# Substitutions in a minibinder against VNG_1115H

An arginine in a loop, flanked in sequence by an aspartate and a glutamate, marked this site on the probable S-adenosyl-L-methionine-binding protein VNG_1115H from Halobacterium salinarum. Nearby strands offered small side chains, a leucine and further charges. Every structure and binding outcome here was computed, and none was measured.

Target sequence: MYATPIGYADTRFETAADAPRQGVETPYAANVQVYESFRGGLVGLEPDDRVVVVWWADDADRDVLAVRDGDRGVFTTRSPARPNPVCITPCELLAVDAADGTLAIRGVDMAHGSPVLDLKPALD

Starting 85-residue binder: SMDDLDFDELEAEAEEIISQIKNPTTKKGAKYWLYEIVKDYKAEEAAEPGEEVDRMKKDEALFLQRNIQIFKRFLARDRAELAAQ

Backbone model:
């Protein structure tokens, strides 16, 4: 299986250590930059939509299966330290320019440059 | 370098670029985009000075600098569309 990134996150967090554990703590503005070949998928996104950013944690430890001293399995958590560091972050869409492929969002928790794999509407 | 960034100068540069956009939808979006960036910076300016706050202000200035490139692309597209009319 192979996933091609559709774009990347442009955030104020230089590294993963700088990012908040959850984006709701202080929801700074950030961008998602969508690559040209995927921009047709942005049609119909509107300001004030809630979108889920699906992204890859490049720096995550992929050898983790247990947490809390072995008391819990990683799949009971949302930790990026897991066999496949696929992460999901619900964000508020502030603005979108589909021709440029740029989304302004709030609520990010990923480092600048993180690959974005997918965008989904929030189901809540 | 990042140590040479001046947020007020970057804001003024962004405002000048946005002022040249003629398409009203593109211009309105870019204005709102800039407003949200400036709002975050102002919140950091209001915080008590310290090493973490200074870093956050630098990070927001870098973010604005990258968004200026986005606004330049918006203006370039706007001009190309006008030339094609």
């Amino acid at each position: 299986m192979y996933a091609t990134p559709i774009g990347y996150a442009d955030t104020r967090f230089e590294t993963a250590a700088d990012a908040p554990r959850q984006g709701v703590e202080t929801p700074y503005a950030a961008n998602v930059q969508v690559y040209e070949s995927f921009r047709g998928g942005l049609v119909g996104l509107e300001p004030d939509d809630r979108v889920v950013v699906v992204w890859w944690a490049d720096d995550a430890d992929r050898d983790v299966l247990a947490v809390r001293d072995g008391d819990r399995g990683v799949f009971t958590t949302r930790s990026p330290a897991r066999p496949n560091p696929v992460c999901i972050t619900p964000c508020e869409l502030l603005a979108v320019d589909a021709a440029d492929g740029t989304l302004a969002i709030r609520g990010v928790d990923m480092a600048h440059g993180s690959p974005v794999l997918d965008l989904k509407p929030a189901l809540d | 370098s990042m140590d040479d960034l001046d947020f007020d100068e970057l804001e003024a540069e962004a405002e000048e670029i946005i002022s040249q956009i003629k398409n009203p939808t593109t211009k309105k979006g870019a204005k709102y985009w800039l407003y949200e960036i400036v709002k975050d910076y102002k919140a950091e300016e209001a915080a008590e000075p310290g090493e973490e706050v200074d870093r956050m202000k630098k990070d927001e200035a870098l973010f604005l600098q990258r968004n200026i490139q986005i606004f330049k692309r918006f203006l370039a597209r706007d001009r190309a569309e006008l030339a094609a009319q």

The binder met the target with two helices. Helix 2 lay against target residues including Y28, N31, L94 and R106. Helix 3 ran from the target's loop arginine, R12, past D10 to D97 and D100. Each round was made from the best design so far and compared with it.

## Round 1: W33F/E44L

W33F/E44L was predicted to destabilize the complex. On helix 2, phenylalanine still rested against target A95, T102 and A104 but lacked tryptophan's hydrogen bond to N31. Leucine gave up glutamate's salt bridge to target R12 and hydrogen bond to Y28. Either loss could have mattered, and neither substitution was kept.

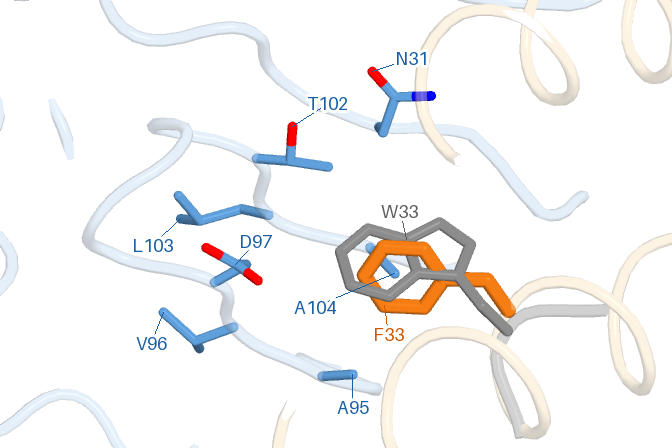
W33F, with the old side chain gray, the new one orange, and target residues including N31, A95, T102 and A104 blue. Here and below, any dashes link polar atoms that lie close in one sampled model; the text counts only contacts that most of the models share.

## Round 2: R66H

R66H sharply lowered predicted affinity and was dropped. The helix 3 arginine had formed a salt bridge with target D10 and a hydrogen bond to the T11 backbone. Histidine hydrogen-bonded to D10 and stayed against target H112. Its shorter reach and mostly neutral ring probably explained the cost in this design.

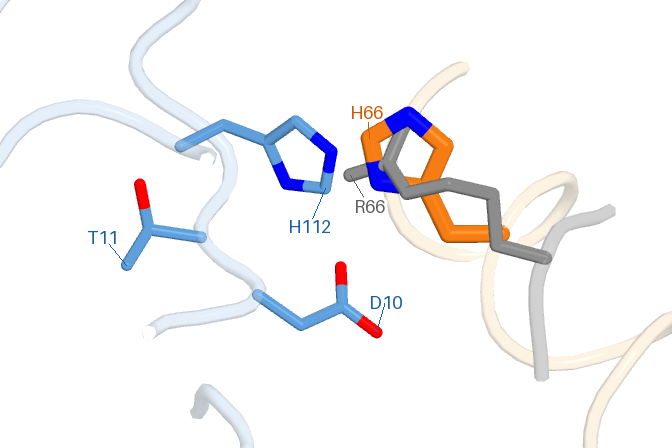
R66H beside target D10, T11 and H112.

## Round 3: E36Q/F74N

Modelled affinity after E36Q/F74N stood far below that of the starting design, which remained in place. On helix 2, glutamine reduced a salt bridge with target R106 to a hydrogen bond. On helix 3, asparagine replaced aromatic packing against target D97 and D100 with a hydrogen bond to D100. The two effects could not be separated.

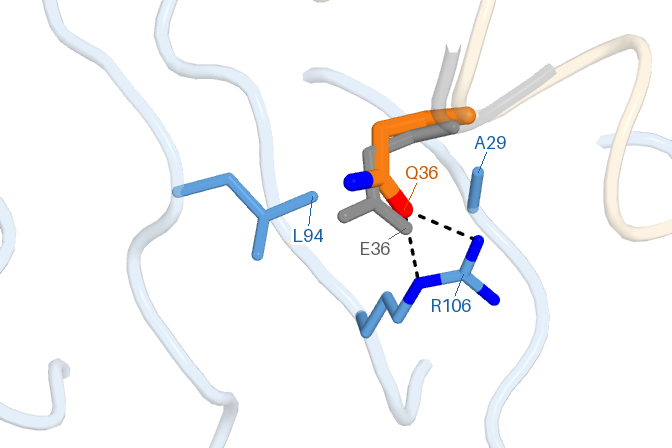
E36Q with target A29, L94 and R106.

## Round 4: E60L

For the E60L variant, expected binding was on par with the starting design's, and it was not kept. Leucine on helix 3 still lay against target R12 but could not pair with its charge. Binder D40 gained a salt bridge to R12, which may have compensated.

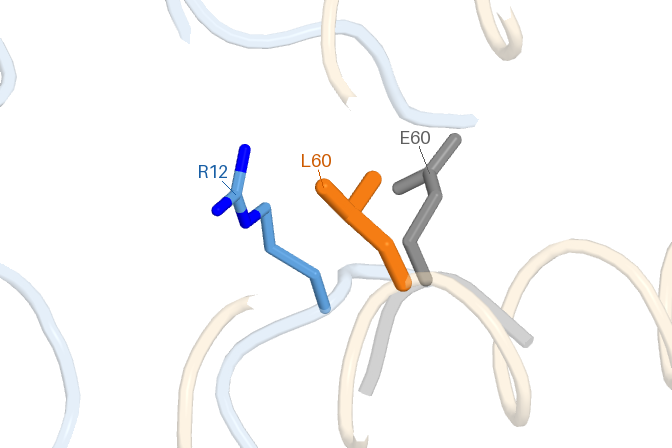
E60L next to target R12.

## Round 5: E44M

E44M was likely neutral for binding, by prediction, and was set aside. Methionine exchanged the polar bonds to target R12 and Y28 for packing against Y28, while binder M56 settled against both. The added nonpolar contact plausibly offset the lost bonds.

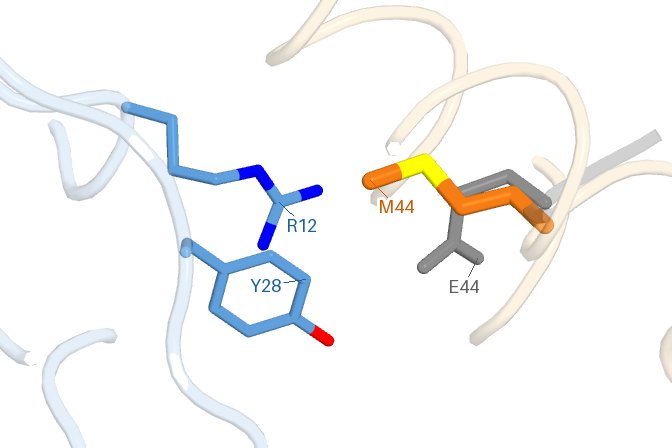
E44M with target R12 and Y28.

## Round 6: E60D/F74H

E60D/F74H left the complex's computed stability about unchanged. The shorter aspartate preserved the salt bridge to target R12. Histidine hydrogen-bonded to target D97 in place of phenylalanine's packing against D97 and D100, perhaps an even trade. Neither was carried forward.

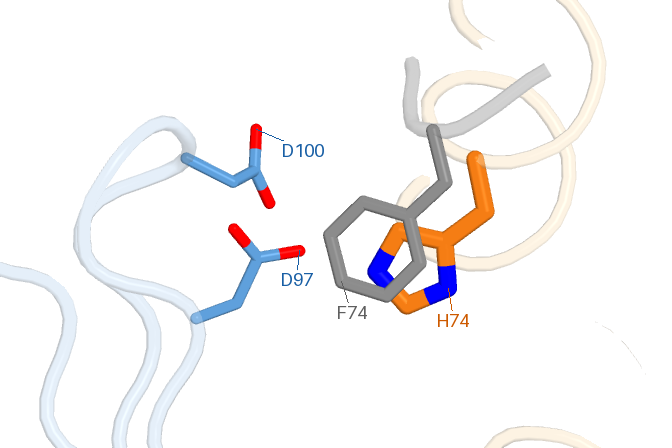
F74H beside target D97 and D100.

## Round 7: Y32S/R55H

Y32S/R55H lowered predicted affinity, and both were discarded. Serine on helix 2 lost the tyrosine's contact with target L94. On helix 3, histidine packed against and hydrogen-bonded to target D18, which arginine had only grazed. Uncovering L94 was a plausible cost, though neither substitution was tested alone.

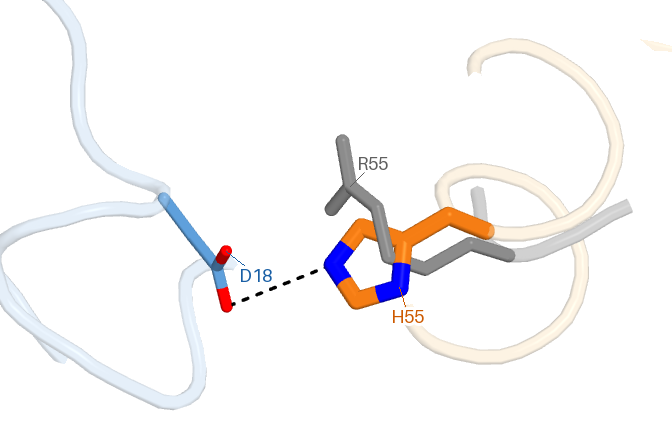
R55H next to target D18.

## Round 8: W33H/R73Y

After W33H/R73Y, computed affinity fell far below that of the starting design, and the pair was dropped. Tryptophan had covered the target's strands around N31 and A104, while the helix 3 arginine had bonded to target Q33 and D100. The variant could not be placed reliably on the target, so its contacts offered no explanation.

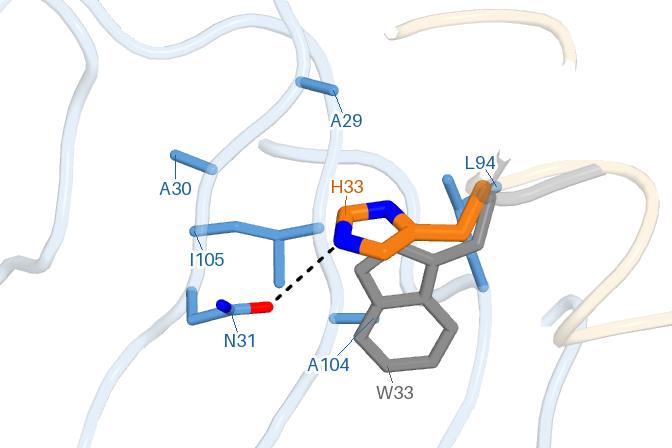
W33H, with the old binder laid onto the new pose, near target residues including N31, L94 and A104.

## Round 9: M56G/F63Y

With M56G/F63Y, binding was expected to be weaker, so the starting design stayed. Both positions lay on helix 3. Glycine kept the backbone hydrogen bond to target R12, and tyrosine added hydrogen bonds to target N31 while binder W33 lost its own. Competition for N31, or glycine's tendency to loosen helices, may have outweighed the gains.

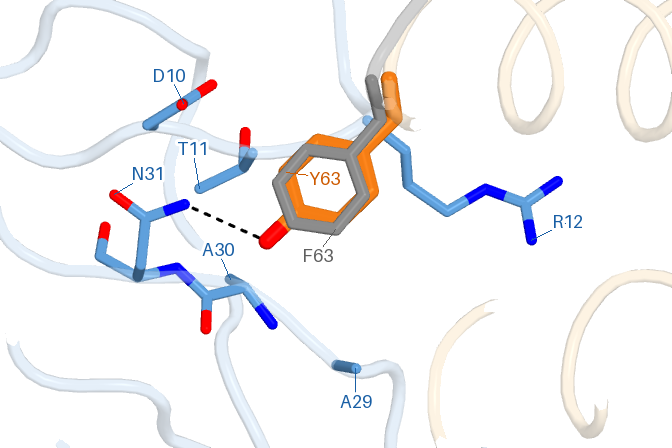
F63Y among target D10, T11, R12, A29, A30 and N31.

## Round 10: W33M

W33M was predicted to benefit binding and was carried forward. Methionine gave up the hydrogen bond to target N31 and lay against A29, A30 and A104, while binder F63 gained contact with target T11 and R12. A flexible nonpolar chain may have fitted this alanine-rich surface more easily than a rigid ring.

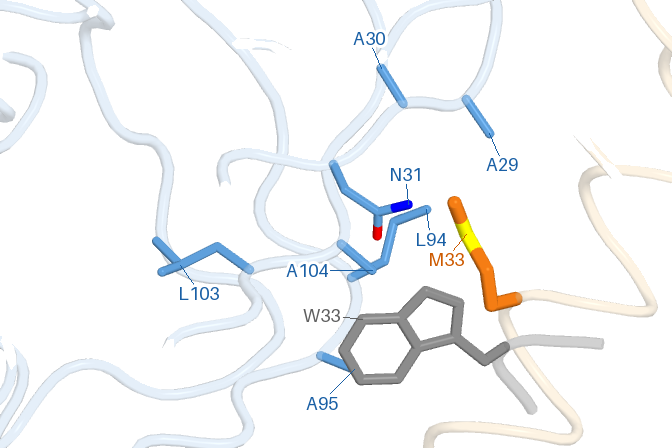
W33M with target residues including A29, A30, N31 and A104.

## Round 11: E60S/R66L

E60S/R66L left the modelled complex about as stable as the W33M design's and was not adopted. Serine replaced the salt bridge to target R12 with a hydrogen bond. Leucine lost arginine's bonds to target D10, T11 and E14 and only brushed H112. The contacts did not explain why such losses were tolerated.

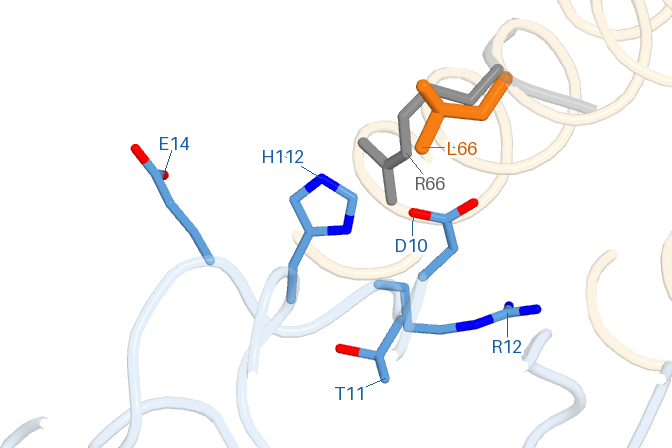
R66L near target D10, T11, R12, E14 and H112.

## Round 12: G29I/D59L

G29I/D59L raised predicted affinity, and both joined W33M in the best design so far. On helix 3, aspartate had sat close to the target's acidic E14 and D18, whereas leucine packed against both and against R12. Isoleucine on helix 2 only skimmed target A95, V96 and D97. Relief of charge repulsion was a plausible reason, but replacing glycine may also have steadied helix 2.

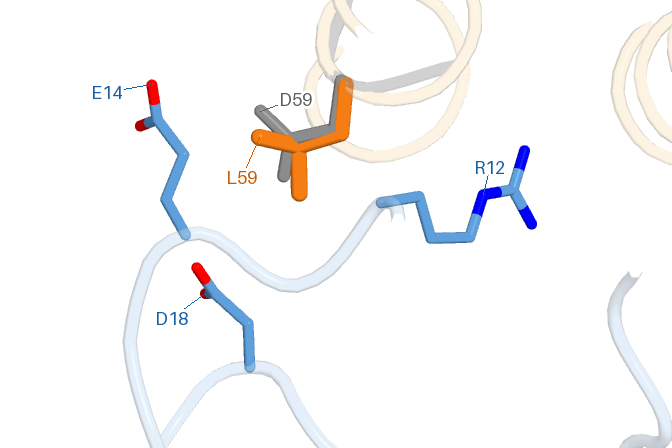
D59L among target R12, E14 and D18.

## Round 13: R66H/F74M

Predicted affinity after R66H/F74M stood level with that of the best design so far, and neither was kept. Histidine again traded the salt bridge with target D10 for a hydrogen bond, and methionine touched target D97 but not D100. R66H alone had been very costly in round 2, so either the intervening substitutions or F74M apparently softened its effect.

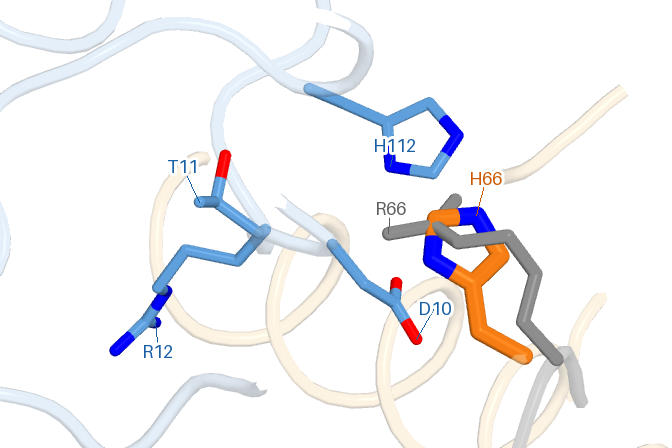
R66H with target D10, T11, R12 and H112.

## Round 14: Y32R

For Y32R, expected binding matched that of the best design so far, which stayed unchanged. Arginine preserved the packing against target L94 and added a hydrogen bond to its backbone. Its long aliphatic stem seemingly stood in for the tyrosine ring, as serine had not.

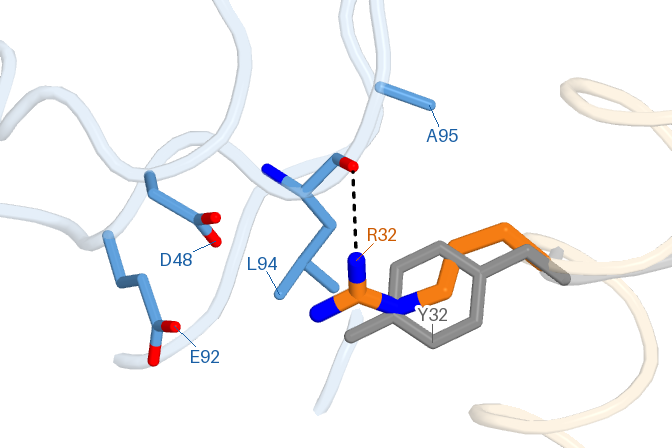
Y32R near target D48, E92, L94 and A95.

## Round 15: Y32R/I70Y

Y32R/I70Y was computed to be neutral for binding and was set aside. Arginine met target L94 as before. On helix 3, tyrosine kept isoleucine's contact with target T102, reached N31 and hydrogen-bonded to D10. Binder E36 and M56 lost backbone hydrogen bonds to the target, possibly cancelling those gains.

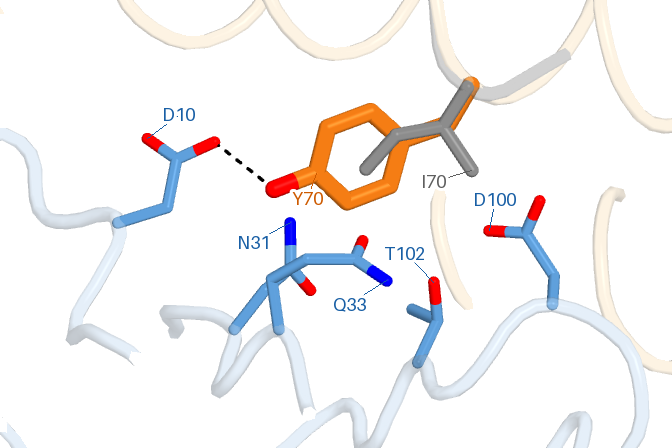
I70Y among target D10, N31, Q33, D100 and T102.

## Round 16: L59K/I70K

L59K/I70K left predicted complex stability essentially unchanged and was not retained. Binder K59 stayed against target R12 and formed a salt bridge with D18. Binder K70 left target T102 for a salt bridge with D10, packing against N31 and a hydrogen bond to Q33. Charge pairing may have repaid the lost nonpolar contact.

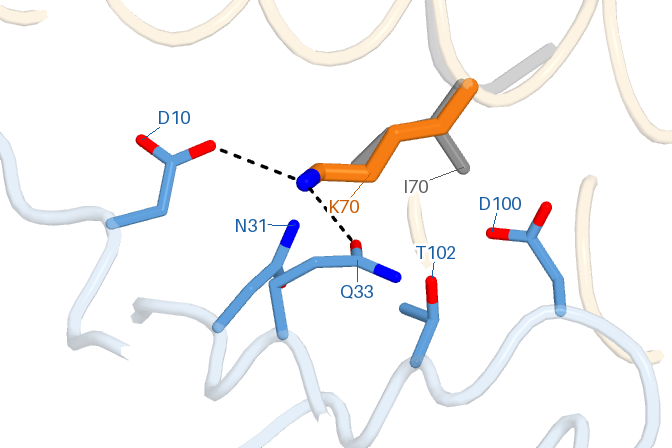
I70K with target D10, N31, Q33, D100 and T102.

## Round 17: D40V/L59E

D40V/L59E reduced modelled affinity and was dropped. Valine on helix 2 still touched target Y28 but lost aspartate's salt bridge to R106 and hydrogen bond to the A29 backbone. Glutamate paired with target R12 yet put negative charge back beside D18. Either the lost bonds or the renewed repulsion could have been responsible.

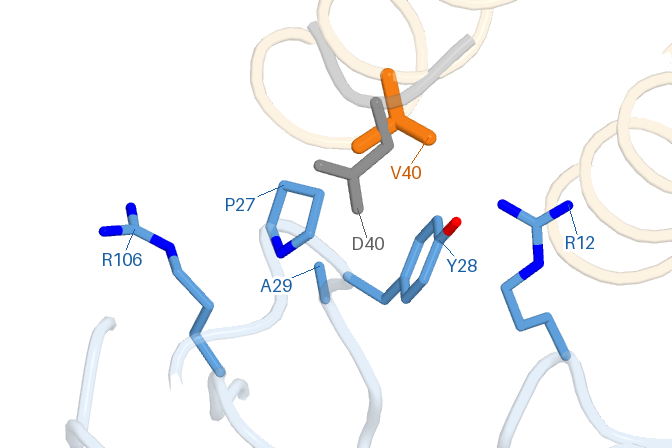
D40V beside target R12, P27, Y28, A29 and R106.

## Round 18: Y32R/E60S

Computed affinity after Y32R/E60S stood slightly above that of the best design so far, and both were kept. Arginine again engaged target L94. Serine hydrogen-bonded to target R12, which gained a salt bridge with binder D40. Since Y32R alone had been neutral, the small gain probably required E60S, by itself or in combination, perhaps because serine left R12 room to approach D40.

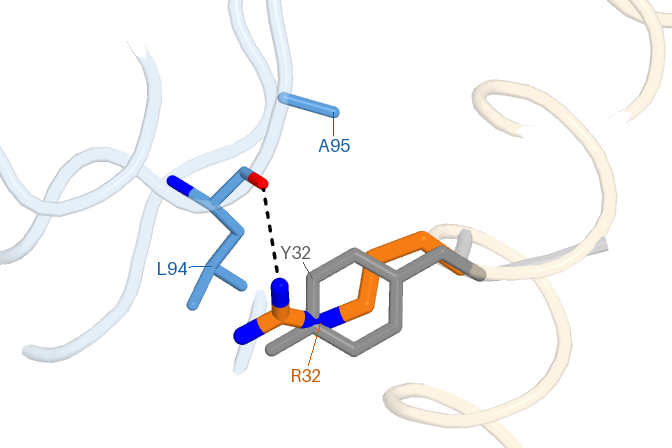
Y32R next to target L94 and A95.

## The best design

The round 18 variant, G29I/Y32R/W33M/D59L/E60S, ranked best overall. Its predicted binding was far better than the starting design's, and its interface was modelled with confidence.

Final sequence: SMDDLDFDELEAEAEEIISQIKNPTTKKIAKRMLYEIVKDYKAEEAAEPGEEVDRMKKLSALFLQRNIQIFKRFLARDRAELAAQ

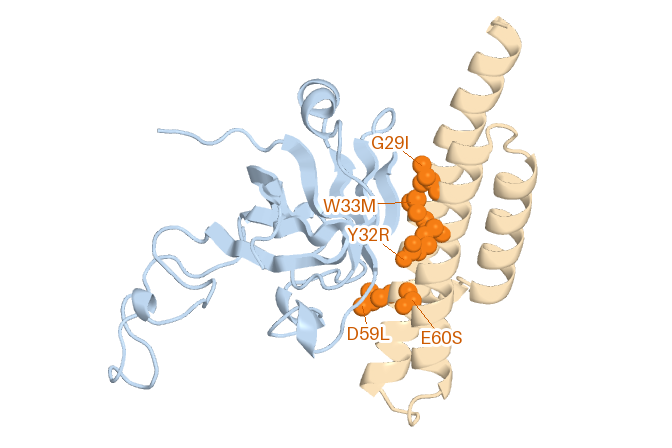
The whole final complex, with the target pale blue, the binder pale orange and the side chains of G29I/Y32R/W33M/D59L/E60S as orange spheres.

## What the predictions favored

On binder helix 2, the predictions favored flexible, nonpolar methionine at position 33, the only substitution to help when tried alone. Its partners shifted from the target's alanines to T102, suggesting that adaptability mattered more than any one contact. Position 32 accepted tyrosine or arginine, both long enough to cover target L94. Acidic binder residues E36, D40 and E44 met the target's R106 and R12, although methionine served about equally at 44.

On helix 3, position 59 did best without a negative charge: designs with leucine or lysine beside target D18 fared similarly. The leucine arrived together with binder I29, so those two shared the credit. Position 60 tolerated several side chains, with serine in the best design. Binder F63 and F74 supplied packing, N67 hydrogen-bonded to target N31, and binder R66, R73 and R77 paired with target D10, D100 and D97, respectively. Replacing R66 was very costly in the starting design but tolerated in later pairs.

The predictions argued against an acid at binder position 59, removing the acids at 36 or 40, shrinking 32 to serine or 74 to asparagine, and glycine at 56. Phenylalanine or histidine at 33, leucine at 44 and tyrosine at 63 or 73 also appeared only in designs predicted to bind more weakly. These cautions all came from paired substitutions, so each was less certain for a single position.